# Edits to a nanobody directed at a DUF6504 domain-containing protein

The starting design was a 115-residue nanobody (VHH) that sat across the strands and adjoining loops of its target, a DUF6504 domain-containing protein from unclassified Austwickia. All complexes were modelled, and the binding outcomes drawn from them are predictions, not measurements.

Target sequence: MRCMNEPIAVVLDEDVPVAFTWRGRSYVVREVLDHWRERRAWWRTALEAGDLVAEDLEERVWRVAASPGRALATGVYDLGRSRAWRLVRIAD

Starting design: QVQLQESGGGLVQAGGSLRLSCAASGSISSRNYMTWYRQAPGKQREWVATMSKSGSKDYASSVEGRFTLSRDNAKNTVYLQMNSLKPEDTAVYYCNLLQGKEFYWGQGTQVTVSS

The predicted pose of the binder on its target:
Amino acid sequence: MRCMNEPIAVVLDEDVPVAFTWRGRSYVVREVLDHWRERRAWWRTALEAGDLVAEDLEERVWRVAASPGRALATGVYDLGRSRAWRLVRIAD
Amino acid sequence: QVQLQESGGGLVQAGGSLRLSCAASGSISSRNYMTWYRQAPGKQREWVATMSKSGSKDYASSVEGRFTLSRDNAKNTVYLQMNSLKPEDTAVYYCNLLQGKEFYWGQGTQVTVSS
Repeated sequence: MRCMNEPIAVVLDEDVPVAFTWRGRSYVVREVLDHWRERRAWWRTALEAGDLVAEDLEERVWRVAASPGRALATGVYDLGRSRAWRLVRIAD
Repeated sequence: QVQLQESGGGLVQAGGSLRLSCAASGSISSRNYMTWYRQAPGKQREWVATMSKSGSKDYASSVEGRFTLSRDNAKNTVYLQMNSLKPEDTAVYYCNLLQGKEFYWGQGTQVTVSS
């Protein structure tokens, strides 16, 4: 898994991701593989955001299989939510 | 088979308003998600707002408080009311439908906001 920290927009169905948009490209969630809570490295959050905020210490993470279209390969993406949605990791 | 038609774009002065429409035709599921994107020249396509199947509405922070989604289910049409328009809102606005695990795209409508 390759680490990321990039903003995304997520479409939800009863709090479950069904699609997301990353770098101007939209992805359909084909399958939710797992979800859990994860602690972020606090020093990394403080450097990137300027100030440490308690909500930024933990994320709810969704591991999804997703693709931008039916003819395109499905990848594995970790979508994290704290205050906002971010792309956390991509499977290589 | 689904077709999307955007309308309501045009030229407007800063501070003005426009209302965009996205009409969907063909085999439309009651479980769908209608999203507005925009793209300015030389920039990536940017998410603007989504109407989820439950009627929930989400907005990009850059437009929240100024743009409002609404829906007419009888017409399979989603509206984007754009108020307090800024030159930064200048872009081609695209409608997107997600249903049946597939995306459908309109051809876009131009919005130009002059100062």

Numbering is sequential along each chain and follows no antibody scheme. In the binder's CDR3, Phe103 lay against target Ala19, Ser26, Tyr27 and Val28, and Leu98 against target Val18 and Val28. Binder Lys101 made a backbone hydrogen bond to target Arg30, and binder Glu102 formed a salt bridge with target Arg70. Tyr33 in CDR1 rested on target Val11, Asp13 and Val18 and hydrogen-bonded to the aspartate. In CDR2, Lys53 paired with that same aspartate and Thr50 met target Val11. Framework residues Tyr37, Gln44 and Trp47 added contacts with target Ala9, Thr21, Arg23 and Ser26. Each variant was made from, and compared with, the best design up to that point, called the baseline. All edits were to the binder.

1. In the variant combining Tyr33 to Val with Phe103 to Leu, predicted recognition of the target was far poorer than in the baseline. Two aromatic rings, one over target Val11, Asp13 and Val18 and one against Ala19 and Ser26 to Val28, gave way to smaller aliphatic groups. No reliable pose emerged, and the pair could not show which edit was responsible.

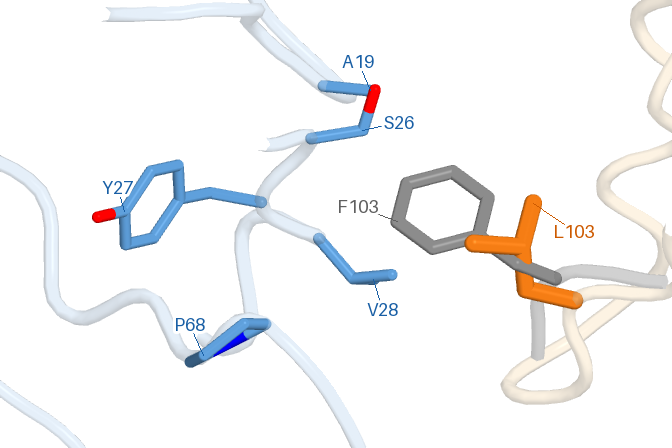
Phe103 (gray) to Leu (orange), overlaid on the earlier pose, with target Ala19, Ser26, Tyr27 and Val28 in blue. These views use one predicted model apiece and draw its polar contacts as dashes; the text follows the consensus of the predictions, so the two can differ.

2. Relative to the baseline, the Phe103 to Met variant was predicted to bind far worse. Its position on the target became uncertain. Methionine is hydrophobic but flexible, and probably could not replace the flat surface that the ring had presented to target Ala19, Ser26, Tyr27 and Val28.

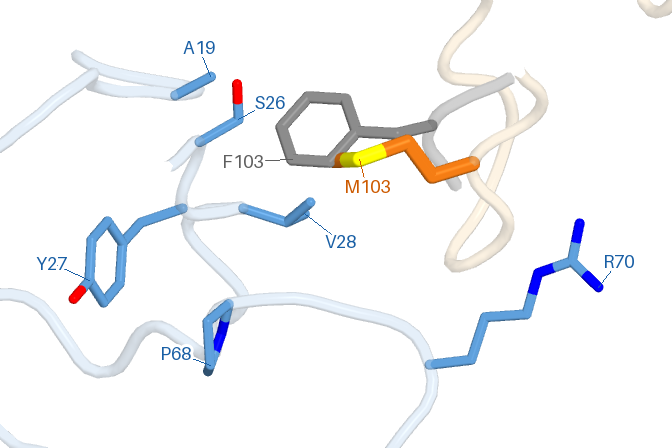
Phe103 to Met, with target Ala19, Ser26, Tyr27 and Val28.

3. Given Phe103 to Leu alone, binding was expected to be greatly diminished. The model found no dependable placement even with binder Tyr33 intact, so this edit was enough to produce a loss like that of variant 1. The target patch around Tyr27 and Val28 appeared to need the size or shape of a ring as well as hydrophobicity.

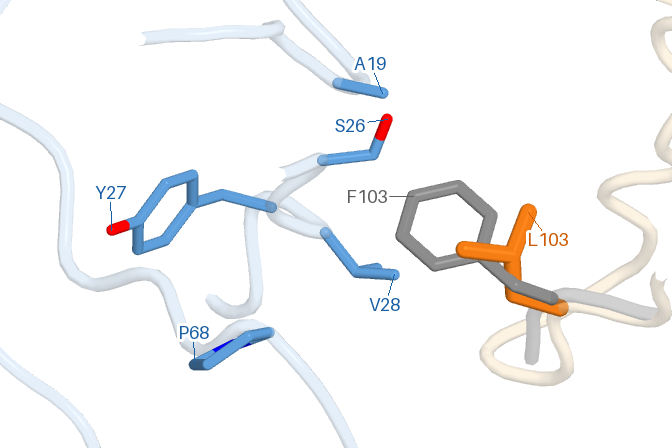
Phe103 to Leu, overlaid on the earlier pose, with target Ala19, Ser26, Tyr27 and Val28.

4. Judged against the baseline, Thr50 to Tyr with Leu98 to Trp conferred much weaker predicted binding. The threonine had met target Val11, and the leucine target Val18 and Val28. Large rings may have crowded these contacts, but there was no trustworthy pose to inspect and neither edit was isolated.

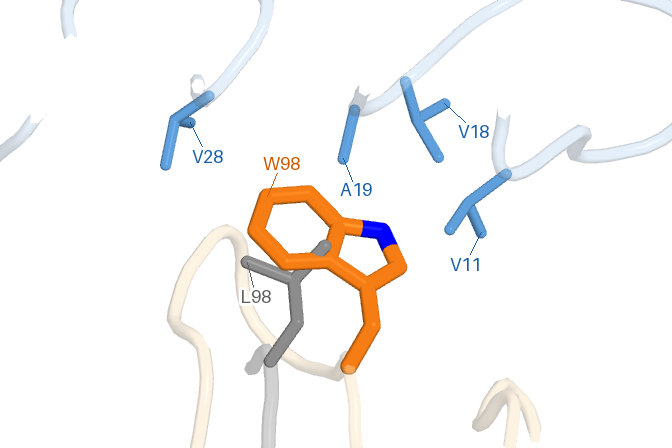
Leu98 to Trp, with target Val11, Val18, Ala19 and Val28.

5. In the Leu98 to Ile variant, modelled recognition was far poorer than in the baseline. The complex was no longer well defined. Isoleucine matches leucine in size but branches closer to the backbone, which suggested that the fit against target Val18 and Val28 depended on exact shape.

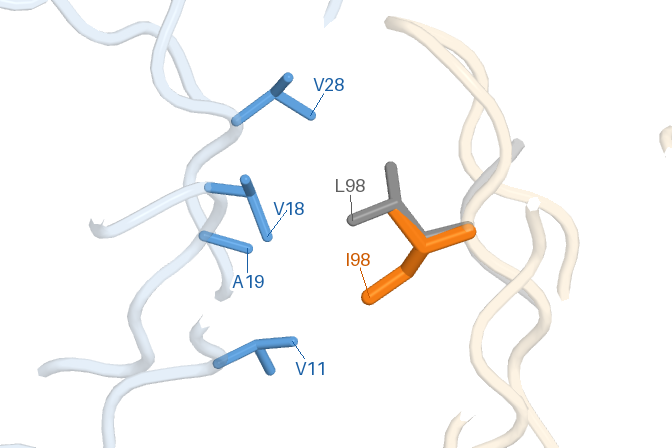
Leu98 to Ile, overlaid on the earlier pose, with target Val11, Val18, Ala19 and Val28.

6. Relative to the baseline, the Arg31 to Tyr variant was predicted to bind much more weakly. This CDR1 arginine had only grazed target Asp13, yet with tyrosine the binder could not be placed reliably. So slight a contact did not explain the loss.

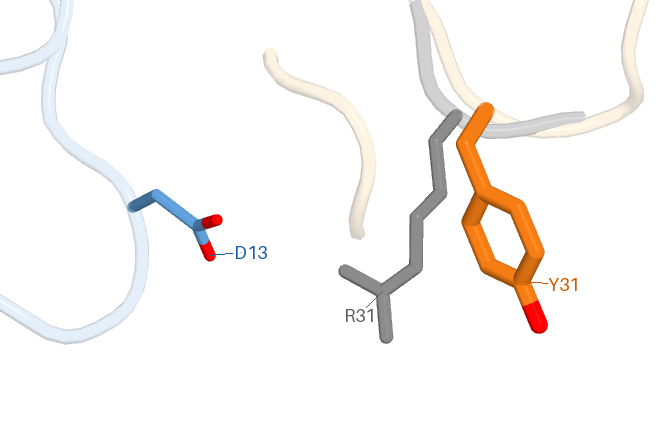
Arg31 to Tyr, overlaid on the earlier pose, with target Asp13.

7. Given Arg31 to Asn together with Ser56 to Thr, binding was expected to improve. Asn31 gave up the arginine's marginal contact with target Asp13, and position 56 in CDR2 had no consistent contact before or after. The interface therefore offered no explanation, and neither edit could be credited alone. Both were carried into the new baseline.

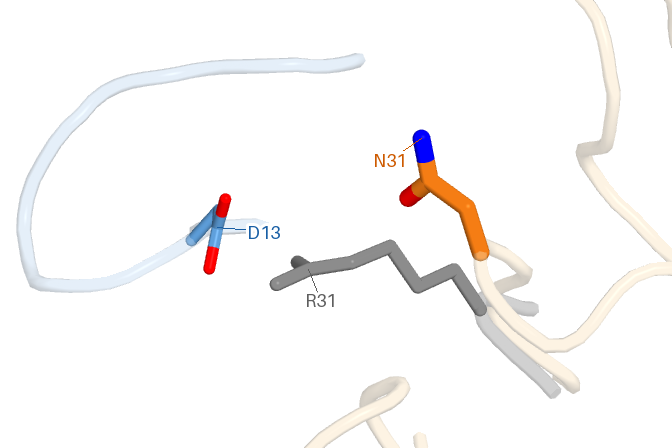
Arg31 to Asn, with target Asp13.

8. Judged against the new baseline, Thr50 to Tyr conferred diminished predicted binding. The threonine now only brushed target Val11, whereas the tyrosine lay against it and hydrogen-bonded to the backbone of target Leu12. Binder Lys53 also gained packing against target Asp13. These added contacts did not account for the decline, although accommodating the ring may have cost more than they returned.

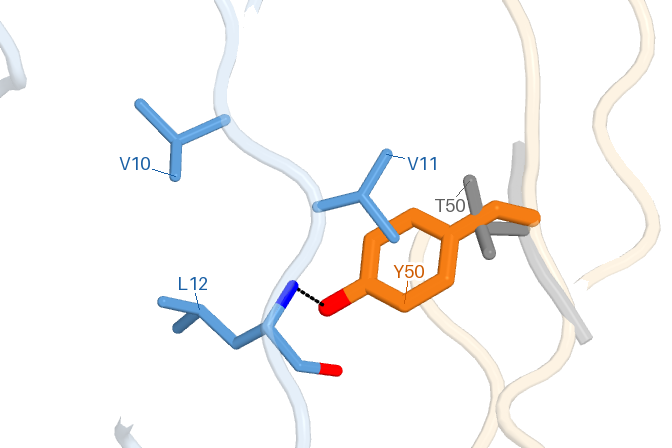
Thr50 to Tyr, with target Val10, Val11 and Leu12.

9. In the variant carrying Thr50 to Asp and Phe103 to Ile, predicted recognition fell far below that of the baseline. No clear pose was obtained. A charge beside nonpolar target Val11 may have been unfavorable, but variants 2 and 3 suggested that losing the ring at binder position 103 could have sufficed.

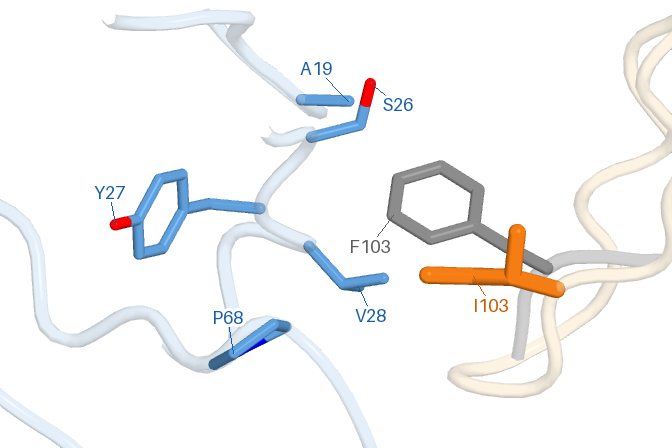
Phe103 to Ile, overlaid on the earlier pose, with target Ala19, Ser26, Tyr27 and Val28.

10. Relative to the baseline, the Tyr33 to Arg variant was computed to bind far worse. Arginine could in principle have paired with target Asp13, but no convincing complex resulted. The tyrosine had also covered target Val11 and Val18, which were probably poor partners for a long, charged side chain.

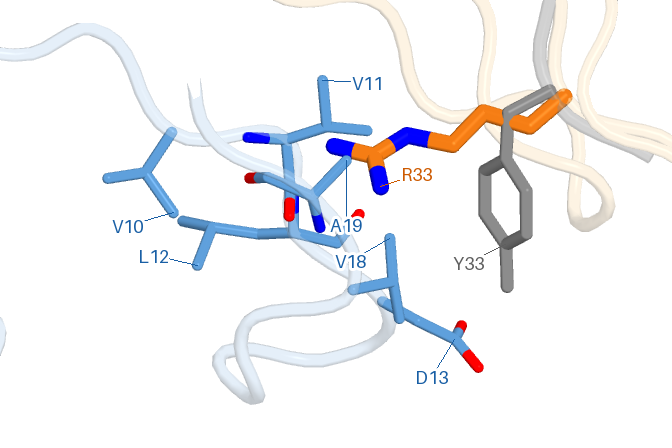
Tyr33 to Arg, overlaid on the earlier pose, with target Val11, Leu12, Asp13 and Val18.

11. Given Leu98 to Lys, the model predicted sharply diminished binding. The binder's placement became unreliable. Leucine had made a nonpolar contact with target Val18 and Val28, where a lysine would presumably have had to shed water with no opposite charge to compensate.

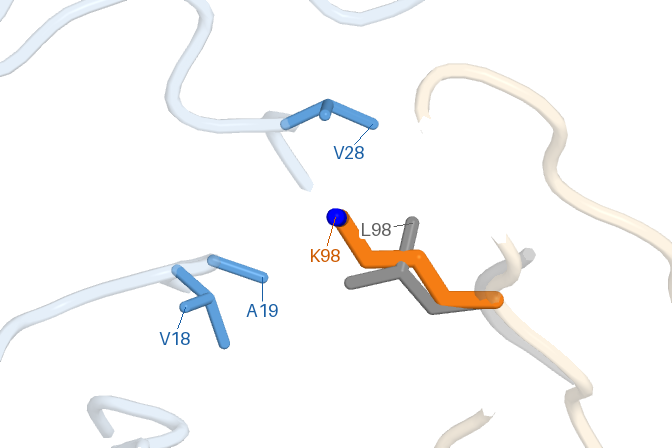
Leu98 to Lys, overlaid on the earlier pose, with target Val18, Ala19 and Val28.

12. Judged against the baseline, Thr35 to Val with Lys101 to Arg brought a large loss of predicted binding. Thr35 in CDR1 had scarcely reached target Val11, while Lys101 had leaned on target Val28 and made backbone-mediated hydrogen bonds with target Arg30. One edit preserved size and the other charge, yet no settled pose remained, and the cause was unresolved.

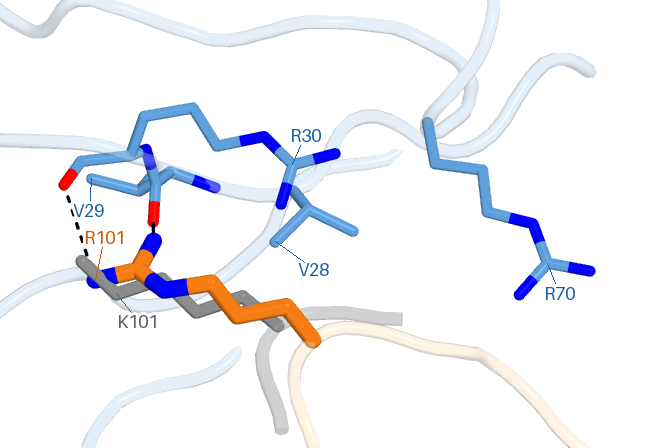
Lys101 to Arg, with target Val28, Val29, Arg30 and Arg70.

13. In the variant pairing Tyr33 to Phe with Lys53 to Arg, modelled recognition was far poorer than in the baseline. Both original residues had engaged target Asp13, the tyrosine by a hydrogen bond and the lysine by a salt bridge. A wholly nonpolar ring may have suited that carboxylate poorly, but the pose was uncertain and the two edits were not separated.

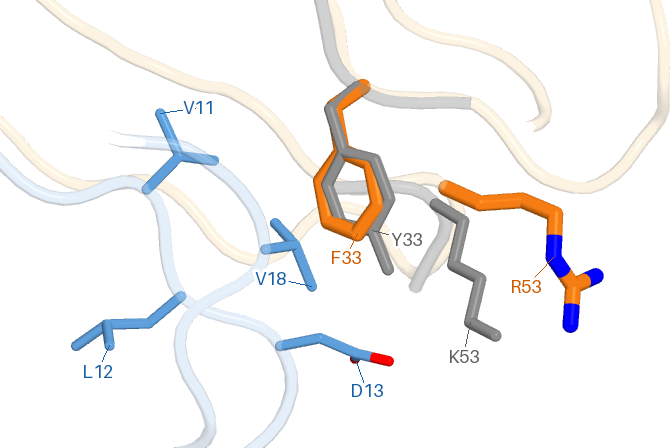
Tyr33 to Phe and Lys53 to Arg, overlaid on the earlier pose, with target Val11, Leu12, Asp13 and Val18.

14. Relative to the baseline, the Tyr33 to His variant was predicted to bind better. Histidine kept the contacts with target Val11, Asp13 and Val18 but dropped the hydrogen bond, which was evidently dispensable. Binder Lys53 gained packing against target Asp13, while binder Lys101 lost its contact with target Val28. A compact polar ring may have covered the valines while remaining compatible with the aspartate. His33 joined the baseline.

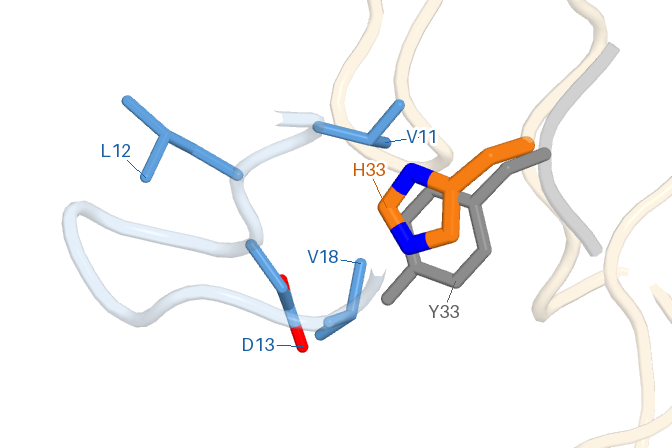
Tyr33 to His, with target Val11, Leu12, Asp13 and Val18.

15. Given Leu98 to Phe, binding was expected to be far weaker. The model could not position the variant with confidence. Phenylalanine kept the site nonpolar, as isoleucine had, so the loss again pointed to a shape-specific fit of leucine against target Val18 and Val28.

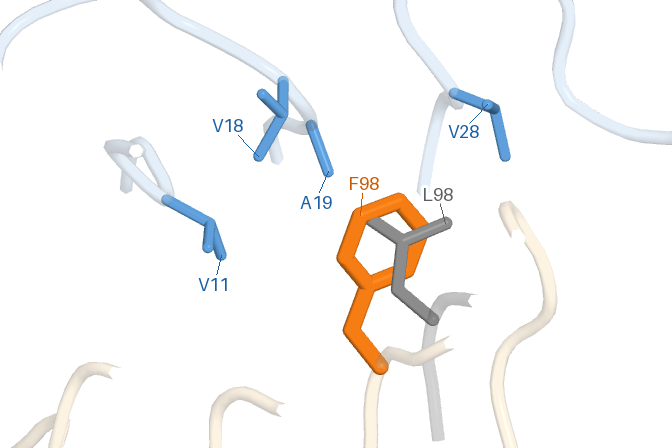
Leu98 to Phe, with target Val11, Val18, Ala19 and Val28.

16. Judged against the baseline, Glu102 to Tyr conferred greatly diminished predicted binding. In this baseline the glutamate had formed a salt bridge with target Arg30 and lain against target Arg70. The variant had no reliable pose, plausibly because a bulky neutral ring could not complement these two positive charges.

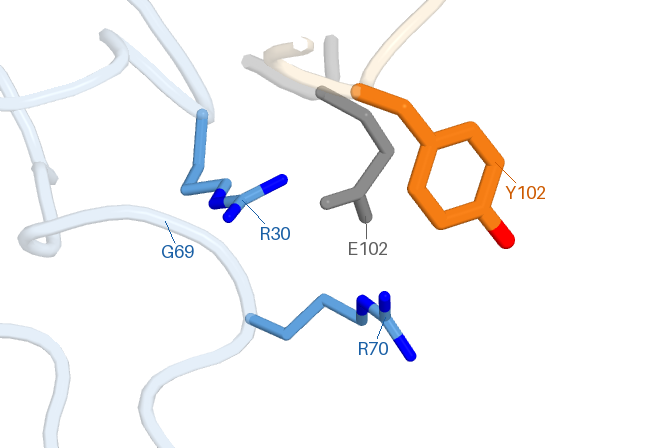
Glu102 to Tyr, overlaid on the earlier pose, with target Arg30, Gly69 and Arg70.

17. In the variant combining Lys53 to Arg with Gly100 to Asn, predicted recognition improved over the baseline. The lysine had paired with target Asp13 only, whereas arginine's broader charged group bridged both Asp13 and Glu14. Asn100 in CDR3 made no persistent contact. The added salt bridge was a plausible cause, though an effect of Asn100 on the loop could not be excluded. Arg53 had also been present in variant 13, which shifted suspicion there toward Phe33, albeit in a different background. Arg53 and Asn100 were carried forward.

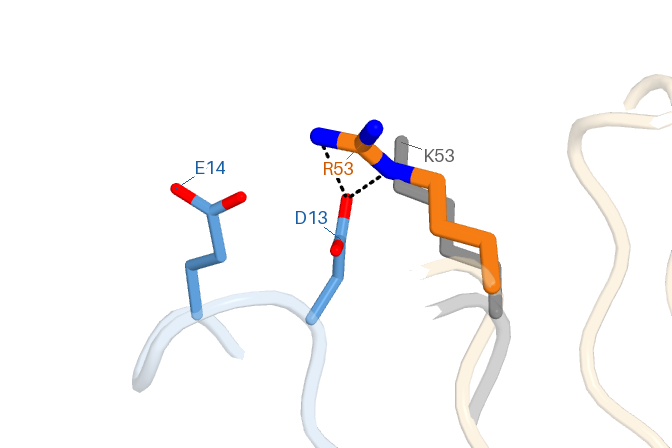
Lys53 to Arg, with target Asp13 and Glu14.

18. Relative to the baseline, the Glu102 to Asp variant was predicted to bind about equally well. The shorter aspartate retained the glutamate's packing and salt bridge with target Arg70, suggesting that charge mattered more here than length. The baseline kept Glu102.

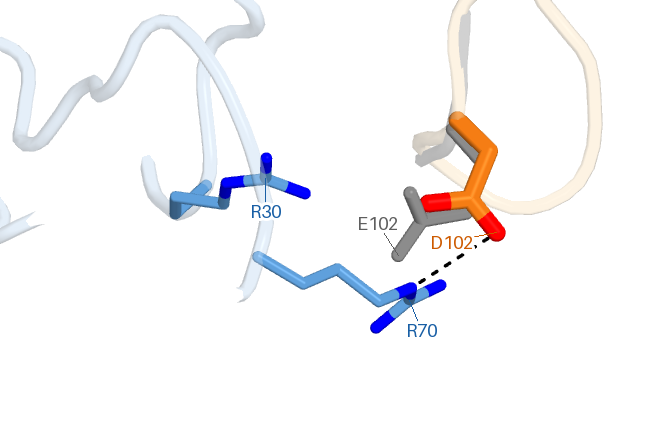
Glu102 to Asp, with target Arg30 and Arg70.

The best design overall was variant 17, which carried Arg31 to Asn, Tyr33 to His, Lys53 to Arg, Ser56 to Thr and Gly100 to Asn. It was predicted to bind far better than the starting design, and its interface was modelled with confidence.

Final design: QVQLQESGGGLVQAGGSLRLSCAASGSISSNNHMTWYRQAPGKQREWVATMSRSGTKDYASSVEGRFTLSRDNAKNTVYLQMNSLKPEDTAVYYCNLLQNKEFYWGQGTQVTVSS

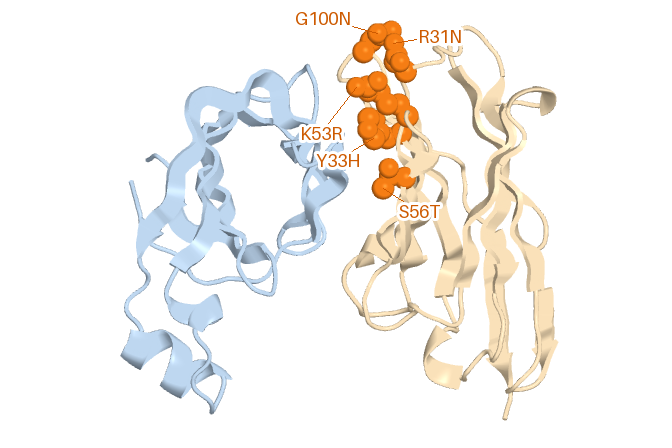
The final complex, with the target in pale blue, the binder in pale orange and the side chains that differ from the start as orange spheres.

For this target, the predictions favored a closely fitted nonpolar core in CDR3, with binder Phe103 against target Ala19, Ser26, Tyr27 and Val28, and binder Leu98 against target Val18 and Val28. They disfavored aliphatic replacements at position 103, and differently branched, aromatic or charged ones at position 98. At binder position 33, over target Val11, Asp13 and Val18, they favored a polar ring, histidine ahead of tyrosine. Arginine fared poorly there, as did valine and phenylalanine in paired edits.

Around that core, the predictions favored complementary charges: a basic residue at binder position 53 facing target Asp13 and Glu14 (arginine in the best design), and either acidic residue at position 102 facing target Arg70 and Arg30. The best design also kept the hydrogen bonds between binder Lys101 and target Arg30, while framework Gln44, Arg45 and Trp47 engaged target Arg23, Gly24, Ser26 and Ala9. Tyrosine was disfavored at binder positions 31, 50 and 102, even where it added contacts.